Q: KhpA, an RNA-binding protein from an unclassified Armatimonadota bacterium, offers a binder a mixed surface: a greasy patch on its helices, charges of both signs around it, and a strand whose backbone can pair with another. A binder has to bury oily side chains there without stranding a charge. What do we start from? Here are the two chains, each numbered sequentially from its first residue.

Target, KhpA: MSLNPLVETLFRLAAQDEDAVSVSDKNDRGTMVYTVNVAPGDVGRVIGKDGRVVQCIRNVVSAVGAKGGSRTVVKVAARD
Starting binder, a nanobody: EVQLVESGGGLVQAGGSLRLSCVASGITYGLLYYAWYRQPPGNERDWVATIYGDSTEYADSVKGRFTVSRDNAKNTLYLQMNSLEPEDTATYYCWDALQDIWGQGTLVTVSS

Computed backbone of the complex, before any changes:
């Protein structure tokens, strides 16, 4: 089961440029890996200065994934 | 895949200095979104400092005493810790915020 809509929603809420948010997913040996793109100016915003924003998002996604029996990883795509 | 290895911890007297290193392997995008955390004995992991793009941020308890820096040619993140206090005793971890990967930690003990 893909949590792509949940991940996309959480990052759209955290980002300033919601239209730049996209999420791809893959199953990597039983772990669902979600890779999120955001506008370059939003990377710091979705992480938060102390990492709290992205850690909270990851905690929510992890809890939902665990309810469905899936391990999850949420990555933010590296854009320099 | 990304792996992080911290080093440089040890025993130091109050007022002393240490420099921690975090060597990242398997990265292709530079050390742009990294943080240091620490876990005091018997406590939760606490945020220490973040390096994000060209910006740095520090927890109030370490501001002015700790400096984070990086050397992209060596894929190494540094934490320079000056004016150490016994309350700085903890296992220090580096974190890749983009990939959500943690190092194994390095122990710093500050004696009075």
């Amino acid at each position: 089961m893909s949590l792509n809509p949940l991940v996309e929603t959480l990052f759209r809420l955290a980002a300033q440029d919601e239209d730049a948010v996209s999420v791809s997913d893959k199953n990597d040996r039983g772990t669902m890996v979600y890779t999120v793109n955001v506008a370059p100016g939003d990377v710091g915003r979705v992480i938060g200065k102390d990492g709290r924003v992205v850690q909270c998002i990851r905690n929510v996604v992890s809890a939902v994934g665990a309810k469905g029996g899936s391990r999850t990883v949420v990555k933010v795509a590296a854009r320099d | 895949e990304v792996q992080l290895v911290e080093s440089g911890g040890g025993l130091v007297q109050a007022g002393g200095s240490l420099r921690l290193s975090c060597v990242a392997s398997g990265i292709t995008y530079g050390l742009l979104y990294y943080a240091w955390y620490r876990q005091p004995p018997g406590n939760e992991r606490d945020w220490v400092a973040t390096i994000y793009g060209d910006s740095t941020e520090y927890a109030d308890s370490v501001k002015g005493r700790f400096t984070v820096s990086r050397d992209n040619a060596k894929n190494t993140l540094y934490l320079q810790m000056n004016s150490l206090e016994p309350e700085d005793t903890a296992t220090y971890y580096c974190w890749d915020a983009l990939q959500d990967i943690w190092g194994q930690g390095t122990l710093v003990t500050v004696s009075s």

A: A modelled complex. Every structure here, and every gain, loss or null result, is a computed estimate, not a measurement. In the model, binder Y33 and Y52 sit on the target's greasy V43, with Y33 also reaching I47. Y29 rests on A78. W95 covers G51, V54 and Q55, while W47 and E57 lie against K49. L98 pairs backbone to backbone with V76, Q99 hydrogen-bonds K75, and D100 forms a salt bridge with R58.

Q: What happens to affinity for the target when Y52I + E57K is introduced into the binder?

A: Affinity is predicted to fall sharply, so the starting design remains the current lead. Y52 packs on V43 and E57 on K49, but the model gives no dependable placement for either replacement. One plausible factor is charge: a lysine at 57 would put a second positive group near K49.

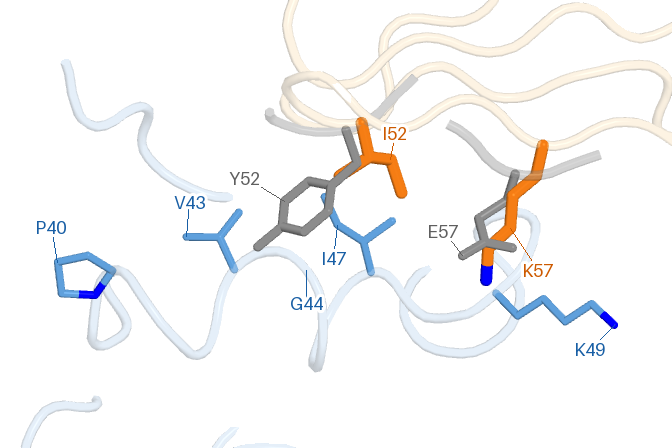
Close-up of Y52I + E57K, with the old side chains gray, the new ones orange and target residues, including V43, I47 and K49, blue. Dashes in these pictures mark polar contacts in a single prediction; the description keeps to bonds found in a majority of the models.

Q: How does Y33N + D100Y change affinity for the target?

A: It probably lowers it, by a large predicted margin, and the lead stays. Y33 covers V43 and I47, and D100 is paired with R58. The new residues have no trustworthy modelled contacts, but tyrosine carries no negative charge to offer R58, which may be part of the loss.

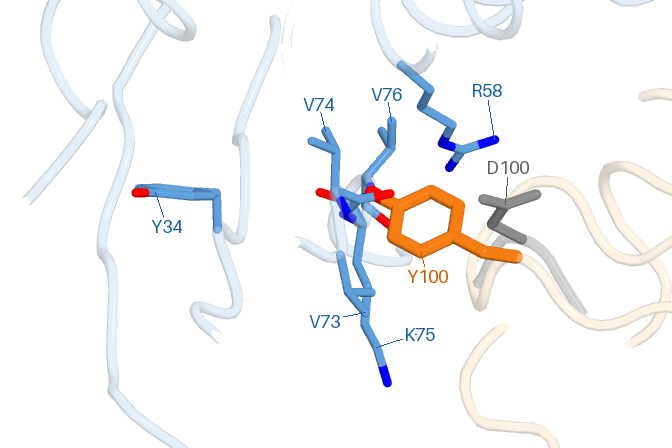
Close-up of D100Y laid onto the earlier design's pose, with target residues R58, V74, K75 and V76 among those drawn.

Q: What happens to binding if we go with Y52N + D100S?

A: It gets much weaker, by prediction, and the candidate is dropped. N52 trades Y52's packing on V43 for contact with G44, including a side-chain hydrogen bond to that residue's backbone. S100 still touches R58 but loses the salt bridge. The whole pose shifts, and Y37 loses its hydrogen bond to Q55. The missing negative charge at 100 likely contributes, though the pair can't be separated.

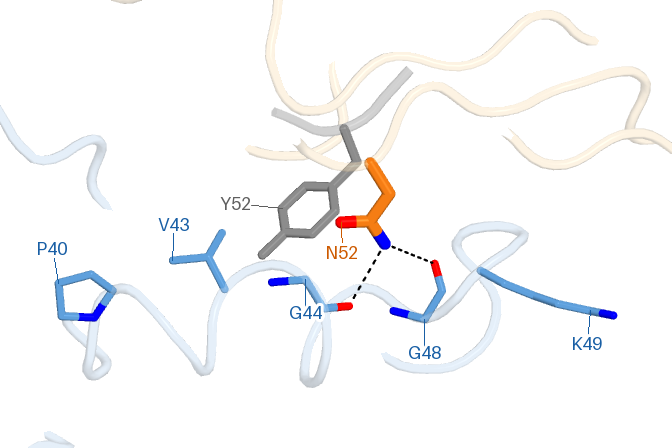
Close-up of Y52N, with target residues P40, V43, G44, G48 and K49 drawn.

Q: Rate Q99M + D100K as a modification to the binder's binding.

A: Harmful, most likely, and severely so in the predictions; the lead is unchanged. Q99 hydrogen-bonds K75 and D100 bridges to R58. Neither new side chain can be placed reliably, but a lysine at 100 would face R58 with like charge, a probable source of repulsion.

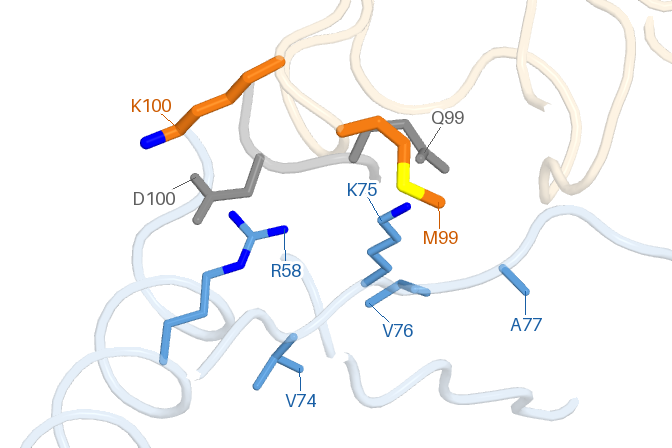
Close-up of Q99M + D100K, with target residues R58, V74, K75 and V76 among those drawn.

Q: Does Y33D + E57D reduce how well the binder holds onto the target?

A: Yes, the predicted hold is greatly reduced, and the lead stands. D33 keeps contact with I47 but loses V43. D57 forms a salt bridge with K49, yet also sits close to the like-charged D50. The likelier problem is at 33, where a charged group replaces an aromatic ring against a greasy patch.

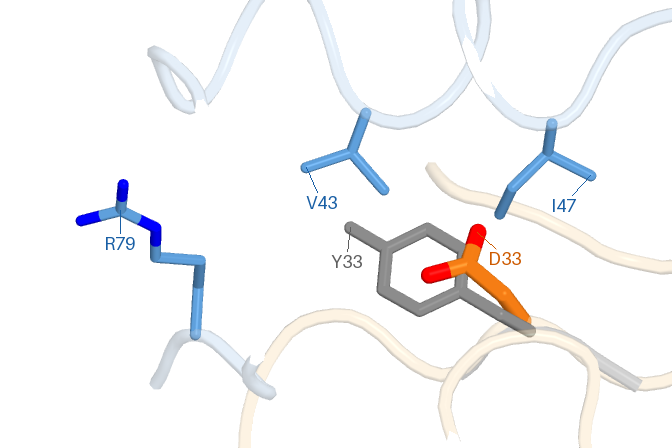
Close-up of Y33D, with target residues V43, I47 and R79 drawn.

Q: I'm deciding whether to order the L32T + Y33I variant. Does it bind the target better or worse than the current lead?

A: Worse; binding is predicted to drop, though less drastically than for the candidates so far. The lead is kept. I33 still packs on V43 and I47, and L98 even gains contact with I47. L32 had only a slight contact with D80, which T32 loses. The contacts don't account for the drop; the lost aromatic ring at 33 is one possibility.

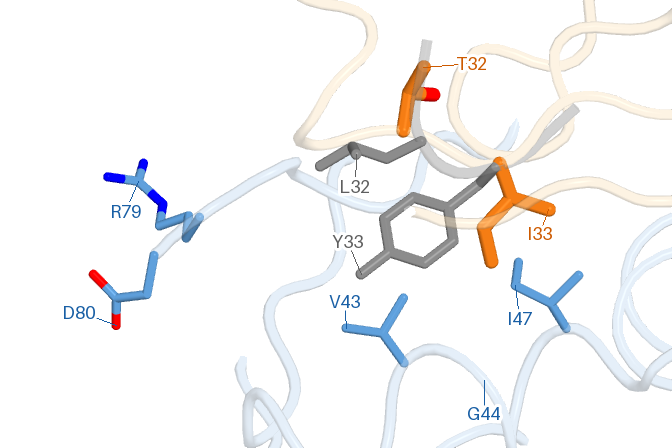
Close-up of L32T + Y33I, with target residues V43, G44, I47, R79 and D80 drawn.

Q: What happens to affinity for the target when T50V + D100F is introduced?

A: Affinity is predicted to fall steeply, and the lead stays put. T50's side chain hydrogen-bonds the backbone of K49, and D100 pairs with R58. The model can't settle where V50 or F100 goes. Still, neither new side chain can supply the polar interaction it replaces, which probably matters.

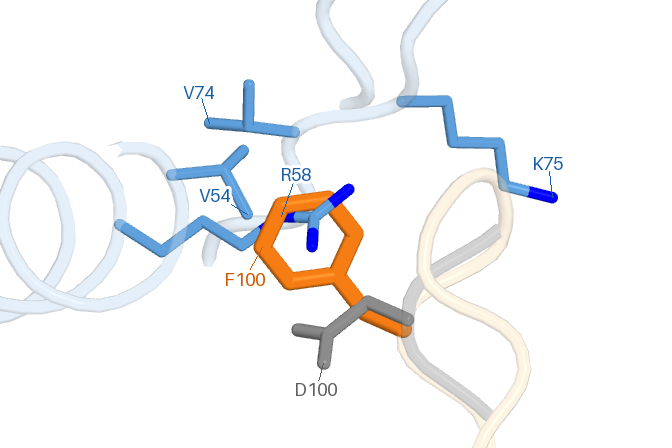
Close-up of D100F laid onto the earlier design's pose, with target residues V54, R58, V74 and K75 drawn.

Q: How does Y52L + L98F change affinity?

A: It probably lowers it a great deal, so the lead is retained. Y52 packs on V43, while L98 packs on V76 and A78 and uses its backbone to bond with R58 and V76. Contacts for the new pair are too uncertain to read. Phenylalanine is bulkier than leucine, so crowding at 98 is a reasonable guess.

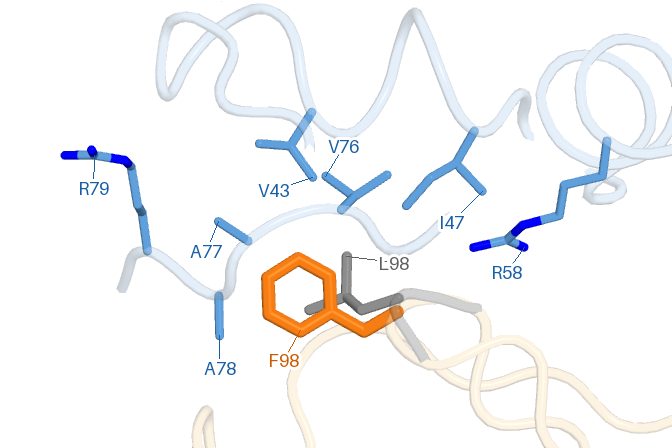
Close-up of L98F laid onto the earlier design's pose, with target residues V43, I47, R58, V76 and A78 among those drawn.

Q: What happens to binding if we go with Y33W + Y52N?

A: It improves, by prediction, and this candidate becomes the current lead. W33 keeps V43 and I47 and adds G44, while N52 has no lasting contact in place of Y52's packing on V43. The larger aromatic surface at 33 may outweigh that loss, but only the pair was tested.

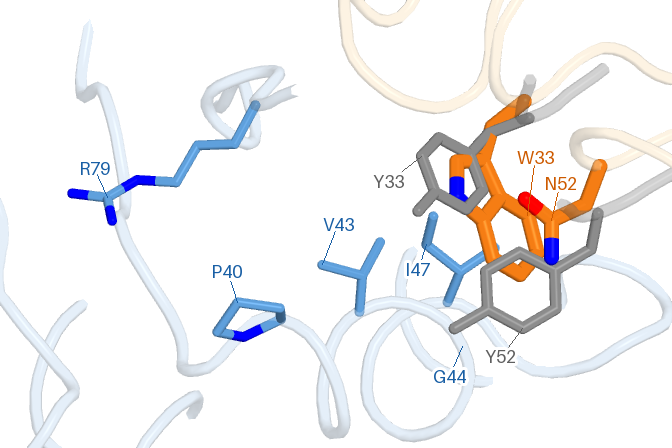
Close-up of Y33W + Y52N, with target residues P40, V43, G44, I47 and R79 drawn.

Q: Rate Y29K + W33Y, made on that lead.

A: Beneficial, most likely: the prediction is better again, and this is the new lead, with N52 still in place. Y29 packed on A78 and D80; K29 forms a salt bridge with D80. Y33 returns to V43 and I47, giving up W33's contact with G44. Opposite charges at 29 and D80 may help, though the gain belongs to the pair.

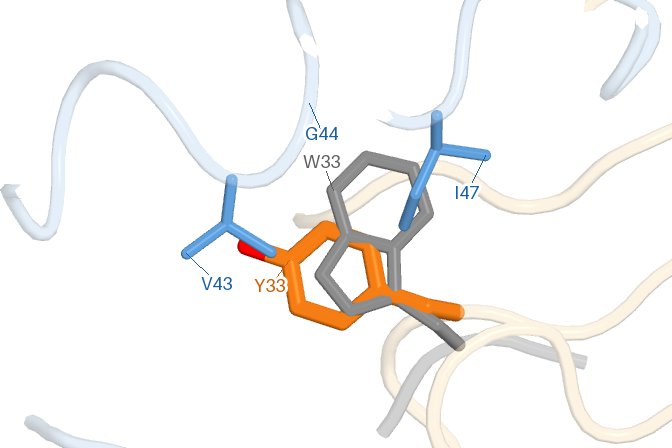
Close-up of W33Y, with target residues V43, G44 and I47 drawn.

Q: Does K29R + L98I reduce how well the binder holds onto the target?

A: Yes, the hold is predicted to be much weaker, and the lead with K29 and L98 continues. R29 keeps the positive charge but makes no stable contact, so the bridge to D80 is gone. I98 preserves the backbone bonds to R58 and V76 and the packing on V76, but loses A78. Leucine's different shape may suit that spot better.

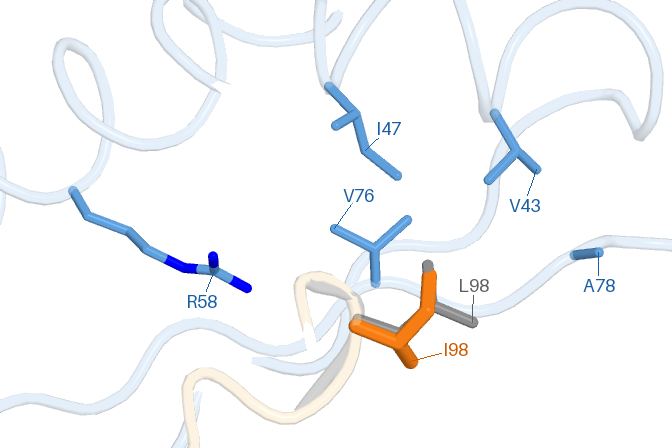
Close-up of L98I, with target residues V43, I47, R58, V76 and A78 drawn.

Q: Does the N52Y + G53R variant bind better or worse than the current lead?

A: Better; binding is predicted to improve, and both mutations are carried forward. N52 hydrogen-bonded the backbone of G44. Y52 instead packs on I47 and G48, and its side chain hydrogen-bonds G48's backbone. G53 had no stable contact, and R53 only grazes R79 and D80. K29 loses its salt bridge with D80, so that bridge can't explain the gain. Tyrosine's larger packing surface may.

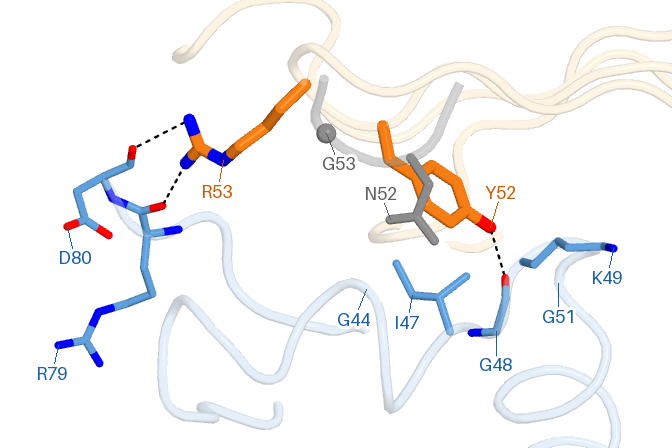
Close-up of N52Y + G53R, with target residues G44, I47, G48, K49, R79 and D80 among those drawn.

Q: What happens to affinity when Y52E + Q99W is introduced?

A: Affinity is predicted to fall sharply, and the lead keeps Y52 and Q99. E52 makes only slight contact with G44 and G48, losing Y52's packing on I47 and its hydrogen bond. W99 packs on K75 instead of hydrogen-bonding it, and L98 loses A78. Replacing an aromatic ring with a charged chain near I47 is a likely cost.

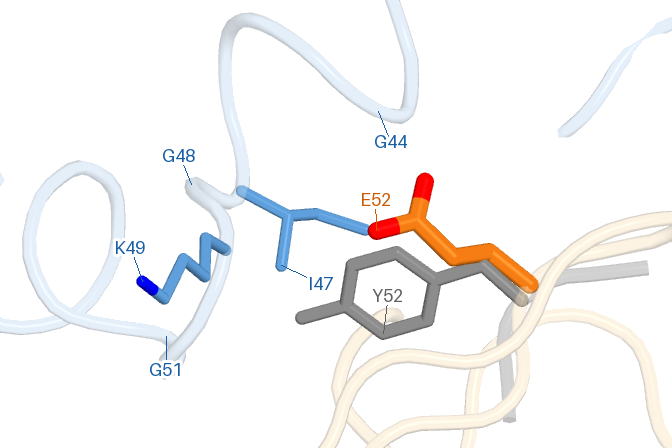
Close-up of Y52E, with target residues G44, I47, G48, K49 and G51 drawn.

Q: How does Y33R + Y52R change affinity?

A: It probably lowers it severely, so the lead holds. Y33 packs on V43 and I47, and Y52 on I47 and G48. No convincing position emerges for either arginine, but two charged chains are a poor chemical match for that greasy surface.

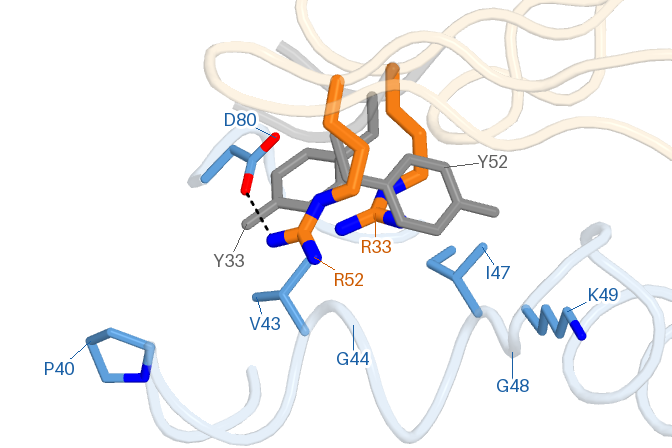
Close-up of Y33R + Y52R, with target residues V43, G44, I47, G48 and D80 among those drawn.

Q: What happens to binding if we go with K29L + A97Y?

A: It gets far weaker, by prediction, and the lead is unchanged. K29 now packs on A78, while A97 packs on I47 and hydrogen-bonds R58 through its backbone. The new contacts can't be assigned with confidence. Tyrosine is much larger than alanine, so it may not fit at 97.

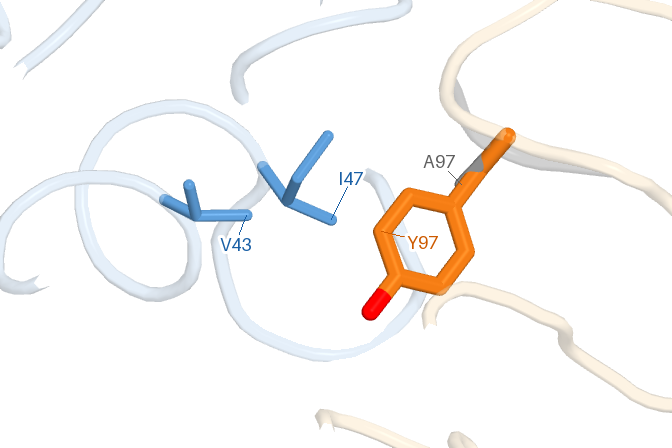
Close-up of A97Y, with target residues V43 and I47 drawn.

Q: Rate L32R + L98Q.

A: Harmful, most likely: a plain predicted loss rather than a drastic one, so the lead remains. R32 gives up L32's faint contact with A78. Q98 keeps the backbone bonds to R58 and V76, gains a side-chain hydrogen bond to V76's backbone and packs on V43 and V76, but loses A78. A polar chain replacing an oily one may explain some of the drop.

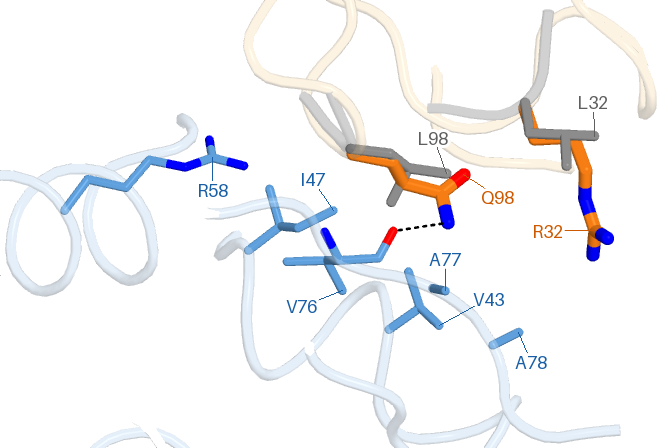
Close-up of L32R + L98Q, with target residues V43, I47, R58, V76 and A78 among those drawn.

Q: Which design comes out best overall?

A: The lead carrying K29 and R53. Positions 33 and 52 have returned to their original tyrosines, so its net changes are Y29K + G53R. It is predicted to bind far better than the starting design, though whether it really binds is unknown.

Best design: EVQLVESGGGLVQAGGSLRLSCVASGITKGLLYYAWYRQPPGNERDWVATIYRDSTEYADSVKGRFTVSRDNAKNTLYLQMNSLEPEDTATYYCWDALQDIWGQGTLVTVSS

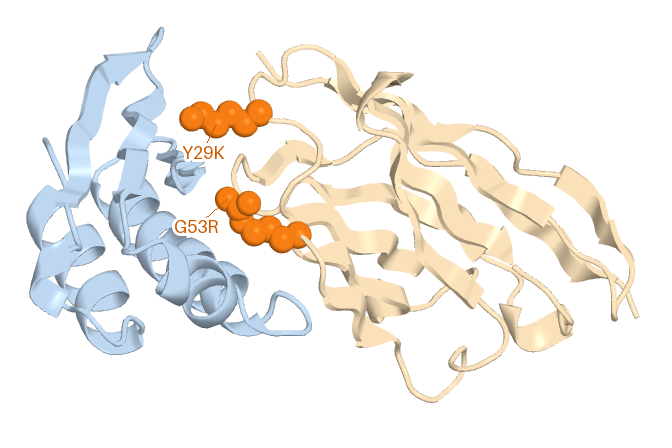
The whole final complex, with the target pale blue, the binder pale orange and the side chains that differ from the start shown as orange spheres.

Q: So what does this target want from a binder?

A: The predictions favor an aromatic residue at 33, over V43 and I47: tyrosine and tryptophan both appear in improved candidates, while asparagine, aspartate, isoleucine and arginine appear only in weaker ones. At 52, tyrosine is the best supported, though asparagine was tolerated alongside W33. Avoid glutamate or arginine there.

Keep D100 opposite R58: tyrosine, serine, lysine and phenylalanine all came with large predicted losses. Keep leucine at 98, against V76 and A78, since phenylalanine, isoleucine and glutamine all accompanied losses, even where the backbone bonds survived. Small A97, and the polar T50, E57 and Q99, also look worth keeping, on thinner evidence.

Lysine at 29 is favored near A78 and D80, with arginine and leucine both in weaker pairs. Arginine at 53 is promising, but its contacts are too slight to say why. Because every candidate changed two positions at once, these remain preferences to test singly, not settled rules.